Engineer: The surface in question is a mostly helical face of a DUF3572 domain-containing protein from Rhodospirillales, and the binder covering it is a nanobody.

Target: MDPFKPYQPRPKVVIPKLTVEDAETIAIKAMAFIAADEDLMPRFINLTGCDSLDDVRGRLTERAFLGSVLDFVLGNEQTTIAFAQSLSMAPEVTMLARAKLP

Starting nanobody: QVQLVESGGGLVQAGGSLRLSCAASRYTAYTSAVAWFRRAPGKEREFVAAIDLSDGSTYYADSVKGRFTISRDHAKNTVSLQMNSLRPEDTAVYYCAILYLGLGVTSERYYVYWGQGTRVTVSA

Co-folded model of the target and the binder:
């Protein structure tokens, strides 16, 4: 958060405290969201260089890889909104989850 | 967006049977399993059964083993749950859900897409 930008005068969104485990779960769900989308999955594969389903699955235990999954979602506003809607969560939660991962 | 539609719920007497069906609008190469979960009134949603789409392996909660059978109709891309010897404690809303990537078949945490649910009521 940039401390020199004035905060908008809106009610503060109350977001539940996220654990690292919550963030890992959100990232795994983001990977599933990508895998269910015929447009997103090829882009993800191209950007990350994964070469098989087994490669993706094996990397889901790596927190850095999970971070990169969330970076992919956060890199596009429409994707971020759609993903948040798929989990019935506020769009800000994805960014909070990202912050918990390396 | 993937859509899941459950059907086959209803009211049945204890000892009776019902067959639930789950139809998905599409699967991808990364779809690994379909599962049923249920939510009884006032309780958390719990795992019921799952089938792995690659090798046909099935998984059941202890409370339903021997009474419920999950199966897949390859021709229709539907998954069914045959529920026999029903008990009042089986009363719940039953949801189907899709697993991608093969992690944690029995864990709700890994399922993203869920149907709207179909109500099953088992009267004494």
């Amino acid at each position: 958060m940039d401390p020199f930008k004035p905060y908008q005068p809106r009610p503060k969104v109350v977001i539940p405290k996220l654990t690292v485990e919550d963030a890992e779960t959100i990232a795994i769900k983001a990977m599933a969201f990508i895998a269910a989308d015929e447009d997103l999955m090829p882009r993800f594969i191209n950007l990350t260089g994964c070469d098989s389903l087994d490669d993706v699955r094996g990397r889901l235990t790596e927190r850095a890889f999970l971070g990169s999954v969330l970076d992919f979602v956060l890199g596009n506003e429409q994707t971020t909104i759609a993903f948040a809607q798929s989990l019935s969560m506020a769009p800000e939660v994805t960014m909070l989850a990202r912050a918990k991962l390396p | 967006q993937v859509q899941l539609v459950e059907s086959g719920g209803g009211l049945v007497q204890a000892g009776g049977s019902l067959r639930l069906s789950c139809a998905a609008s599409r699967y991808t190469a990364y779809t690994s399993a379909v599962a049923w979960f249920r939510r009884a009134p006032g309780k958390e949603r719990e795992f019921v059964a799952a089938i792995d789409l690659s090798d046909g392996s099935t998984y059941y909660a202890d409370s339903v083993k021997g009474r419920f059978t999950i199966s897949r109709d390859h021709a229709k891309n539907t998954v069914s749950l045959q529920m026999n010897s029903l008990r009042p404690e089986d009363t719940a809303v039953y949801y189907c859900a899709i697993l991608y990537l093969g992690l944690g078949v029995t864990s709700e945490r890994y399922y993203v897409y869920w149907g709207q649910g179909t109500r099953v009521t088992v009267s004494a």

Analyst: That face mixes alanines and larger hydrophobic residues with some charged ones. Every structure and outcome here is computed, with no binding measurements behind it. Numbering runs sequentially along each chain, without an antibody scheme.

Engineer: The starting nanobody is our baseline. Its Y100, in CDR3, rests on target A32, A35 and A36. How would Y100->N change the interaction?

Analyst: It is predicted to weaken it greatly, leaving no reliable binding pose. Alanines make a low, nonpolar patch on a helix, and asparagine is probably too small and polar to cover it.

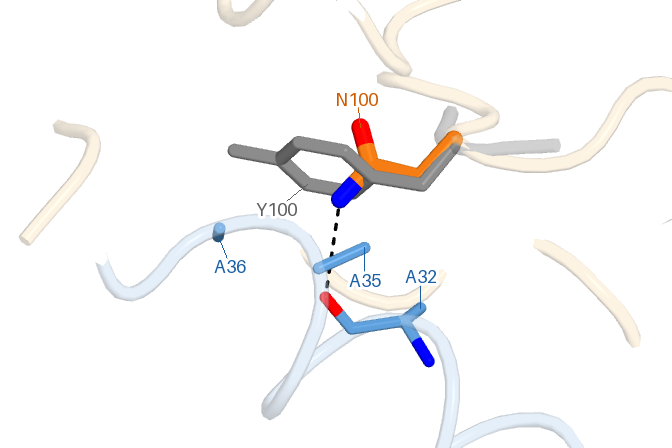
Y100->N beside target A32, A35 and A36, with the old side chain gray, the new one orange and target residues blue. Here and below, any dashes link polar atoms that lie close in one sampled model; some don't hold up in repeat predictions, and the text doesn't count them.

Engineer: Does Y100->E, over the same alanines, leave binding unchanged?

Analyst: No, predicted binding goes down, and the mutant's placement is uncertain. Glutamate likely pays to shed water against a patch that offers its charge no partner.

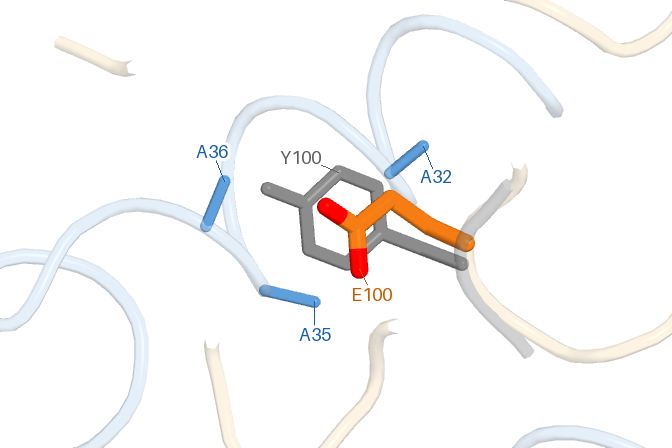
Y100->E with target A32, A35 and A36.

Engineer: V112, also in CDR3, touches target K29 and A32. Claim: the V112->A mutant binds better than the baseline. Agree or disagree?

Analyst: Disagree; it is predicted to be about equal. Alanine only grazes those residues. Binder L103 picks up target R57, while binder R109 loses its salt bridge to target E21. The valine's extra bulk seems to matter little, and the baseline stands.

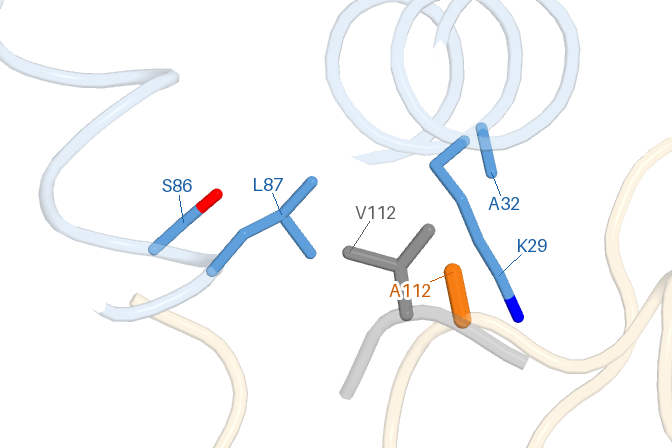
V112->A with target K29, A32, S86 and L87.

Engineer: CDR3's L101 sits against target M31, V56 and L60. What would L101->G do to the interaction?

Analyst: It would weaken it sharply in the prediction, with no dependable pose. Glycine presumably leaves that hydrophobic pocket empty and may also loosen the loop.

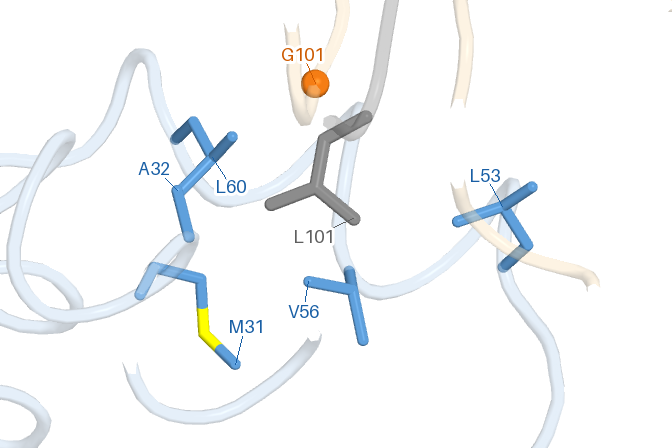
The L101->G mutant laid onto the baseline's pose, with target M31, A32, L53, V56 and L60.

Engineer: R109 in CDR3 forms salt bridges with target E21 and E24, and hydrogen bonds with T25 and the E21 backbone. Its own backbone bonds to target K29. Does R109->N leave binding unchanged?

Analyst: No, binding is expected to fall, and no clear pose emerges. Asparagine can hydrogen bond, but probably lacks the reach and positive charge that suit this acidic spot.

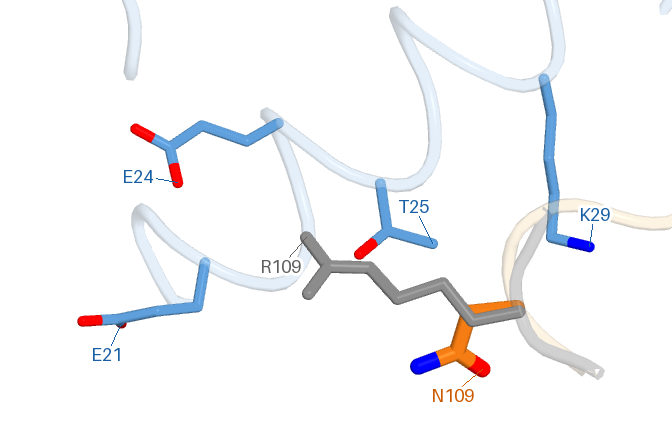
R109->N with target E21, E24, T25 and K29.

Engineer: Take L101->F/Y113->F in CDR3. The leucine meets target M31, V56 and L60, and the tyrosine lies on target A36. I claim this mutant beats the baseline. Do you agree?

Analyst: Agree, it is predicted to bind far better, and it becomes the baseline. F101 keeps the leucine's partners, adds target A35 and L53, and bonds through its backbone to target R57. F113 stays on A36. Binder Y30 gains target S52 and a hydrogen bond to the D51 backbone, and binder L103 reaches target I28, though binder T28 and Y111 lose contacts. A better-filled pocket is a plausible reason, but this mutant cannot separate the edits.

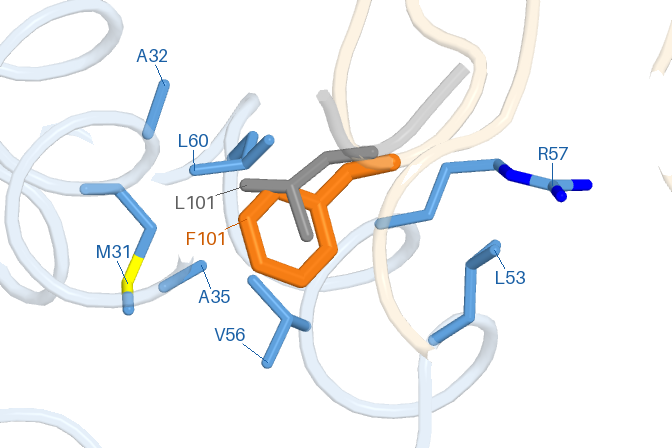
L101->F among target M31, A35, L53, V56, R57 and L60.

Engineer: With binder F101 in that pocket and V112 beside target K29, how would F101->L/V112->A change the interaction?

Analyst: It would weaken the modelled interaction. Leucine keeps target M31, A35, L53 and R57 but loses V56 and L60, while alanine still touches K29. Binder R26 and Y30 lose hydrogen bonds to the target backbone. Since V112->A alone is about neutral in the starting design, the missing ring is the likelier cause.

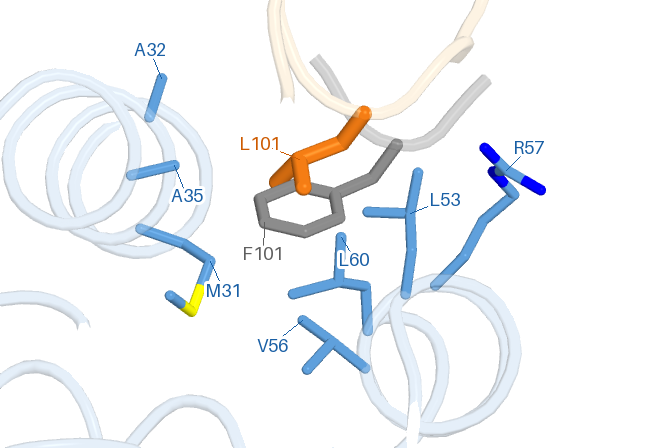
F101->L among target M31, A35, L53, V56, R57 and L60.

Engineer: Binder Y100 still covers target A32, A35 and A36. On this baseline, does Y100->N leave binding unchanged?

Analyst: No, predicted binding drops steeply, again without a trustworthy pose. The phenylalanines apparently cannot make up for uncovering the alanine patch.

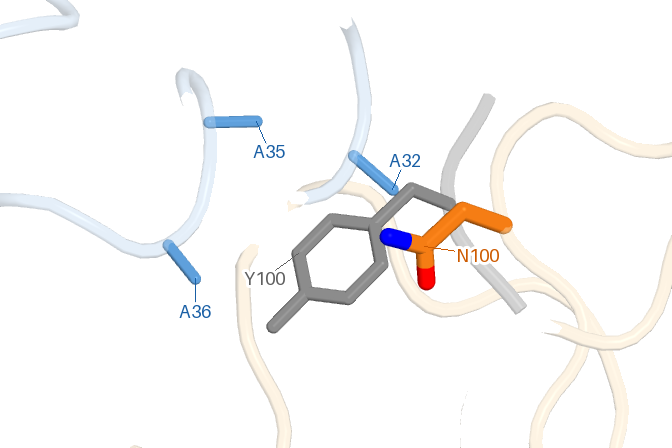
Y100->N next to target A32, A35 and A36.

Engineer: Claim: Y100->L, facing those same alanines, gives a better binder than the baseline. Agree or disagree?

Analyst: Disagree; it is computed to bind far worse and cannot be placed reliably. With asparagine, glutamate and leucine all falling short, hydrophobicity alone seems insufficient. The patch probably favors a broad, flat ring.

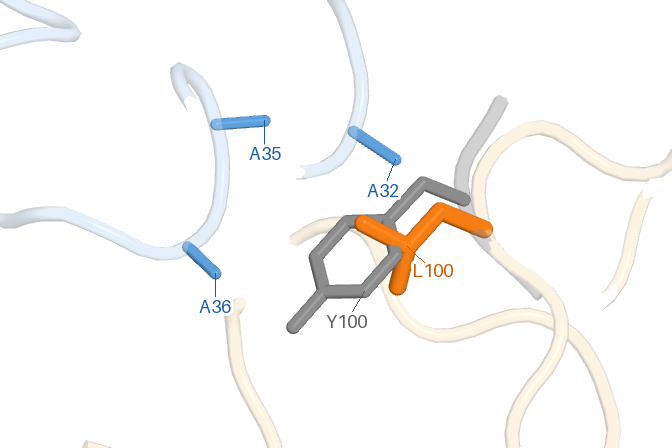
Y100->L with target A32, A35 and A36.

Engineer: In CDR1, A29 only brushes target L53. How would A29->R affect the interaction?

Analyst: It is predicted to strengthen it, so the edit joins the baseline. Binder R29 hydrogen bonds to the backbone of target D51, although binder Y100 loses touch with target A35. Arginine's length likely lets it reach this loop, where its charge also suits the aspartate.

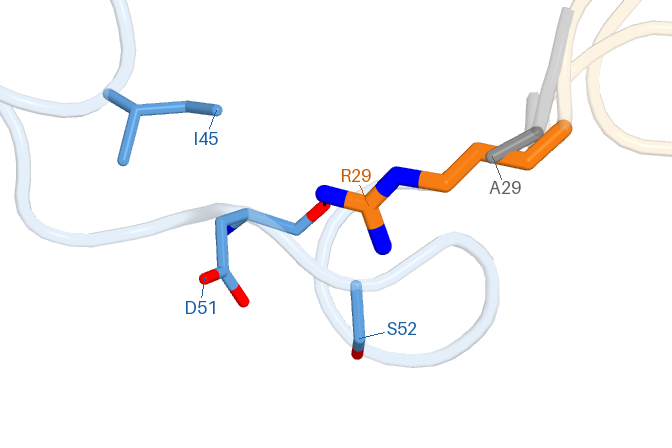
A29->R with target I45, D51 and S52.

Engineer: CDR1's T28 now just skims target A35 and A36, and CDR3's G102 has no lasting target contact. Does T28->S/G102->R leave binding as it is?

Analyst: No, expected binding goes down a long way. Serine grazes target A35, and arginine grazes target R57. Binder Y100 regains A35, but Y30 loses target D51 and L103 loses target I28. Arginine may strain the loop or repel R57, though the serine could also be responsible.

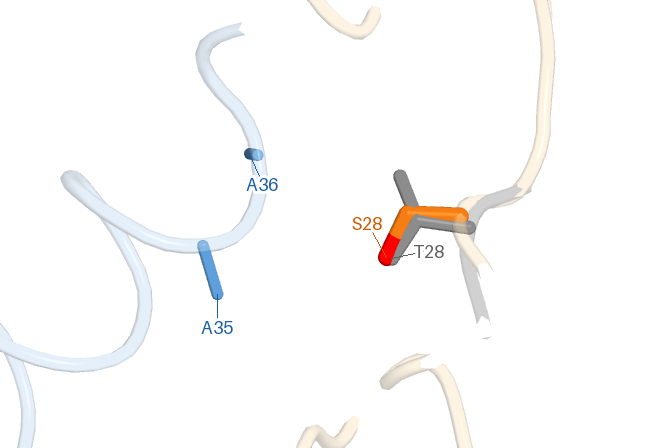
T28->S with target A35 and A36.

Engineer: G104 in CDR3 has no stable target contact either. Suppose I claim that G104->D improves on the baseline. Agree or disagree?

Analyst: Agree, predicted binding is better, and the edit is carried forward. Aspartate makes no steady contact of its own, and binder Y30 stops packing against target D51, so the contacts do not explain the gain.

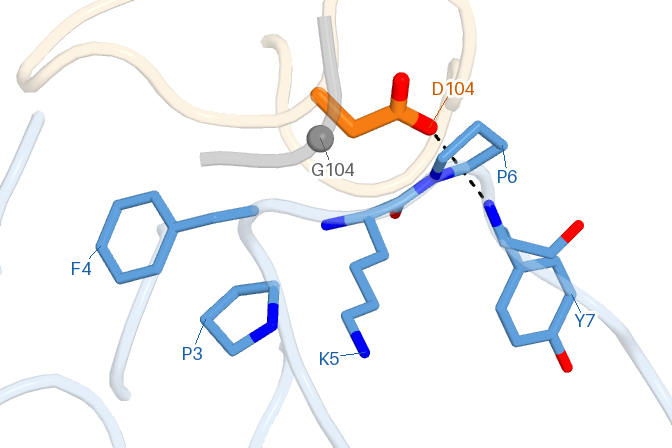
G104->D with target P3, F4, K5, P6 and Y7.

Engineer: Binder F113 now lies against target F33 and A36. How would F113->W change the interaction?

Analyst: It would weaken it, according to the prediction. Tryptophan keeps both partners, but contacts shift elsewhere. Binder Y100 regains target A35 and Y30 trades packing on target L53 for D51, while L103 loses target I28 and R109 loses its backbone bond to target K29. The bigger ring may nudge the whole nanobody out of position.

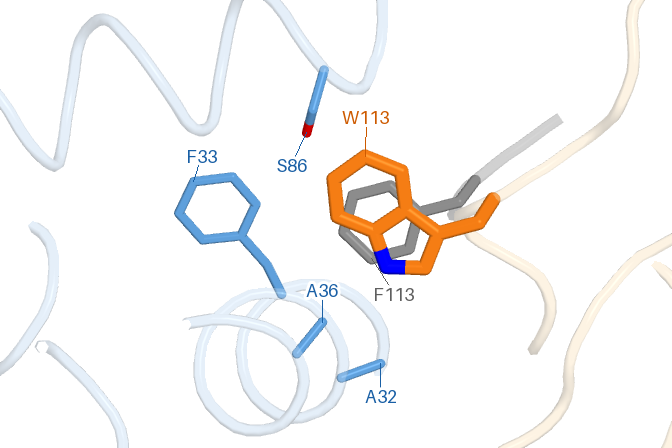
F113->W with target A32, F33, A36 and S86.

Engineer: In CDR3, Y110 leans on target I28, and Y111 scarcely reaches target K29. Is binding unchanged by Y110->F/Y111->R?

Analyst: No, computed binding falls heavily, and there is no convincing pose. Arginine near target K29 could bring like charges together, or the Y110 hydroxyl could matter. Neither edit is isolated here.

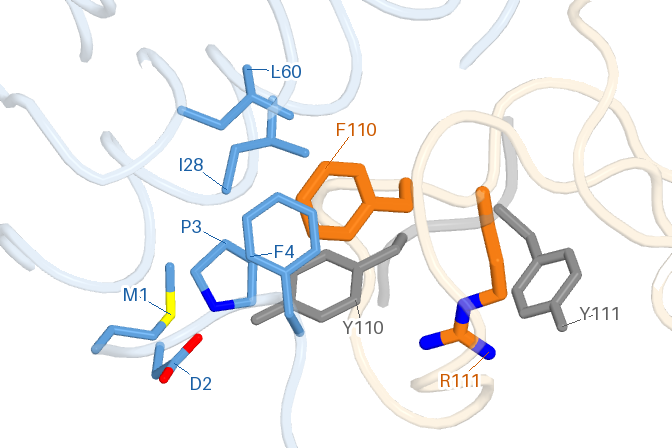
The Y110->F/Y111->R mutant laid onto the baseline's pose, with target M1, D2, P3, F4, I28 and L60.

Engineer: CDR3's L103 spans target I28 and L60. Claim: the L103->I mutant binds better than the baseline. Agree or disagree?

Analyst: Disagree; it is predicted to bind far worse. Isoleucine holds L60 but loses I28. The hydrogen bonds from binder R29 to target D51 and from binder R109 to target K29 also go. The side chains are the same size, so branching closer to the backbone probably spoils the fit.

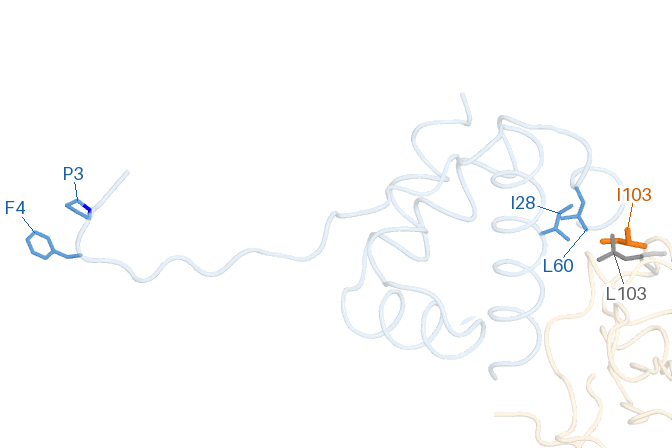
L103->I with target P3, F4, I28 and L60.

Engineer: Y30 in CDR1 nestles against target A35, M41 and L53, and hydrogen bonds to the D51 backbone. What would Y30->N do to the interaction?

Analyst: It is expected to weaken it severely. Asparagine retains A35 and L53 but loses M41 and the bond to D51, and neighboring binder R29 loses its D51 bond too. Tyrosine seems to have the length to join hydrophobic packing with a hold on that loop.

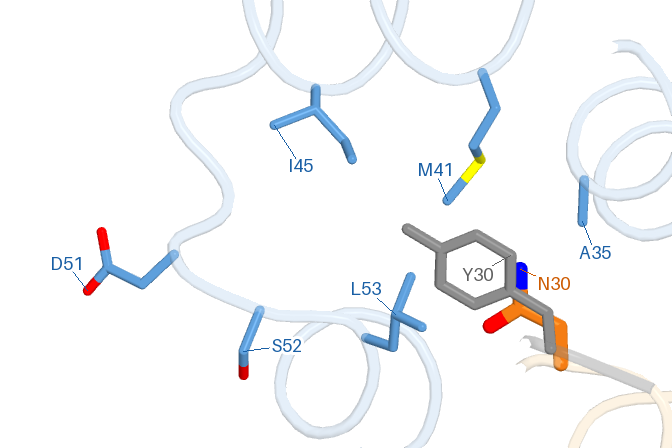
Y30->N with target A35, M41, I45, D51, S52 and L53.

Engineer: Which design ranks best overall?

Analyst: The one carrying A29->R/L101->F/G104->D/Y113->F. It is predicted to bind far better than the start, with a confidently modelled interface.

Its sequence: QVQLVESGGGLVQAGGSLRLSCAASRYTRYTSAVAWFRRAPGKEREFVAAIDLSDGSTYYADSVKGRFTISRDHAKNTVSLQMNSLRPEDTAVYYCAILYFGLDVTSERYYVFWGQGTRVTVSA

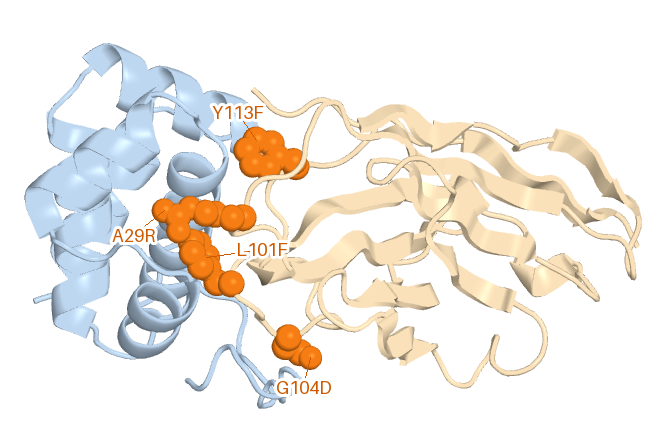
The whole final complex, with the target pale blue, the binder pale orange and the side chains that differ from the start as orange spheres.

Engineer: What does this target want from a binder?

Analyst: The predictions favor a closely fitted hydrophobic center, supplied mainly by CDR3. That means a flat aromatic Y100 over target A32 and A36, F101 in the pocket lined by target M31, A35, L53, V56 and L60, and L103 across target I28 and L60. Binder Y110 also covers I28, and F113 meets target F33 and A36.

Around that center, they favor long side chains that can hydrogen bond. Binder R109 engages target E21 and T25, R29 adds a hydrogen bond and a salt bridge to target D51, and Y30 bonds to the same loop while packing against target A35, M41 and L53. Aspartate is preferred to glycine at binder position 104 for unclear reasons, and position 112 appears to tolerate alanine.

They argue against shrinking binder positions 30, 100, 101 or 109, putting isoleucine at 103, or enlarging 113 to tryptophan. The pairs T28->S/G102->R and Y110->F/Y111->R are also disfavored. On this face, predicted binding depends on the shape of a side chain as well as its hydrophobicity.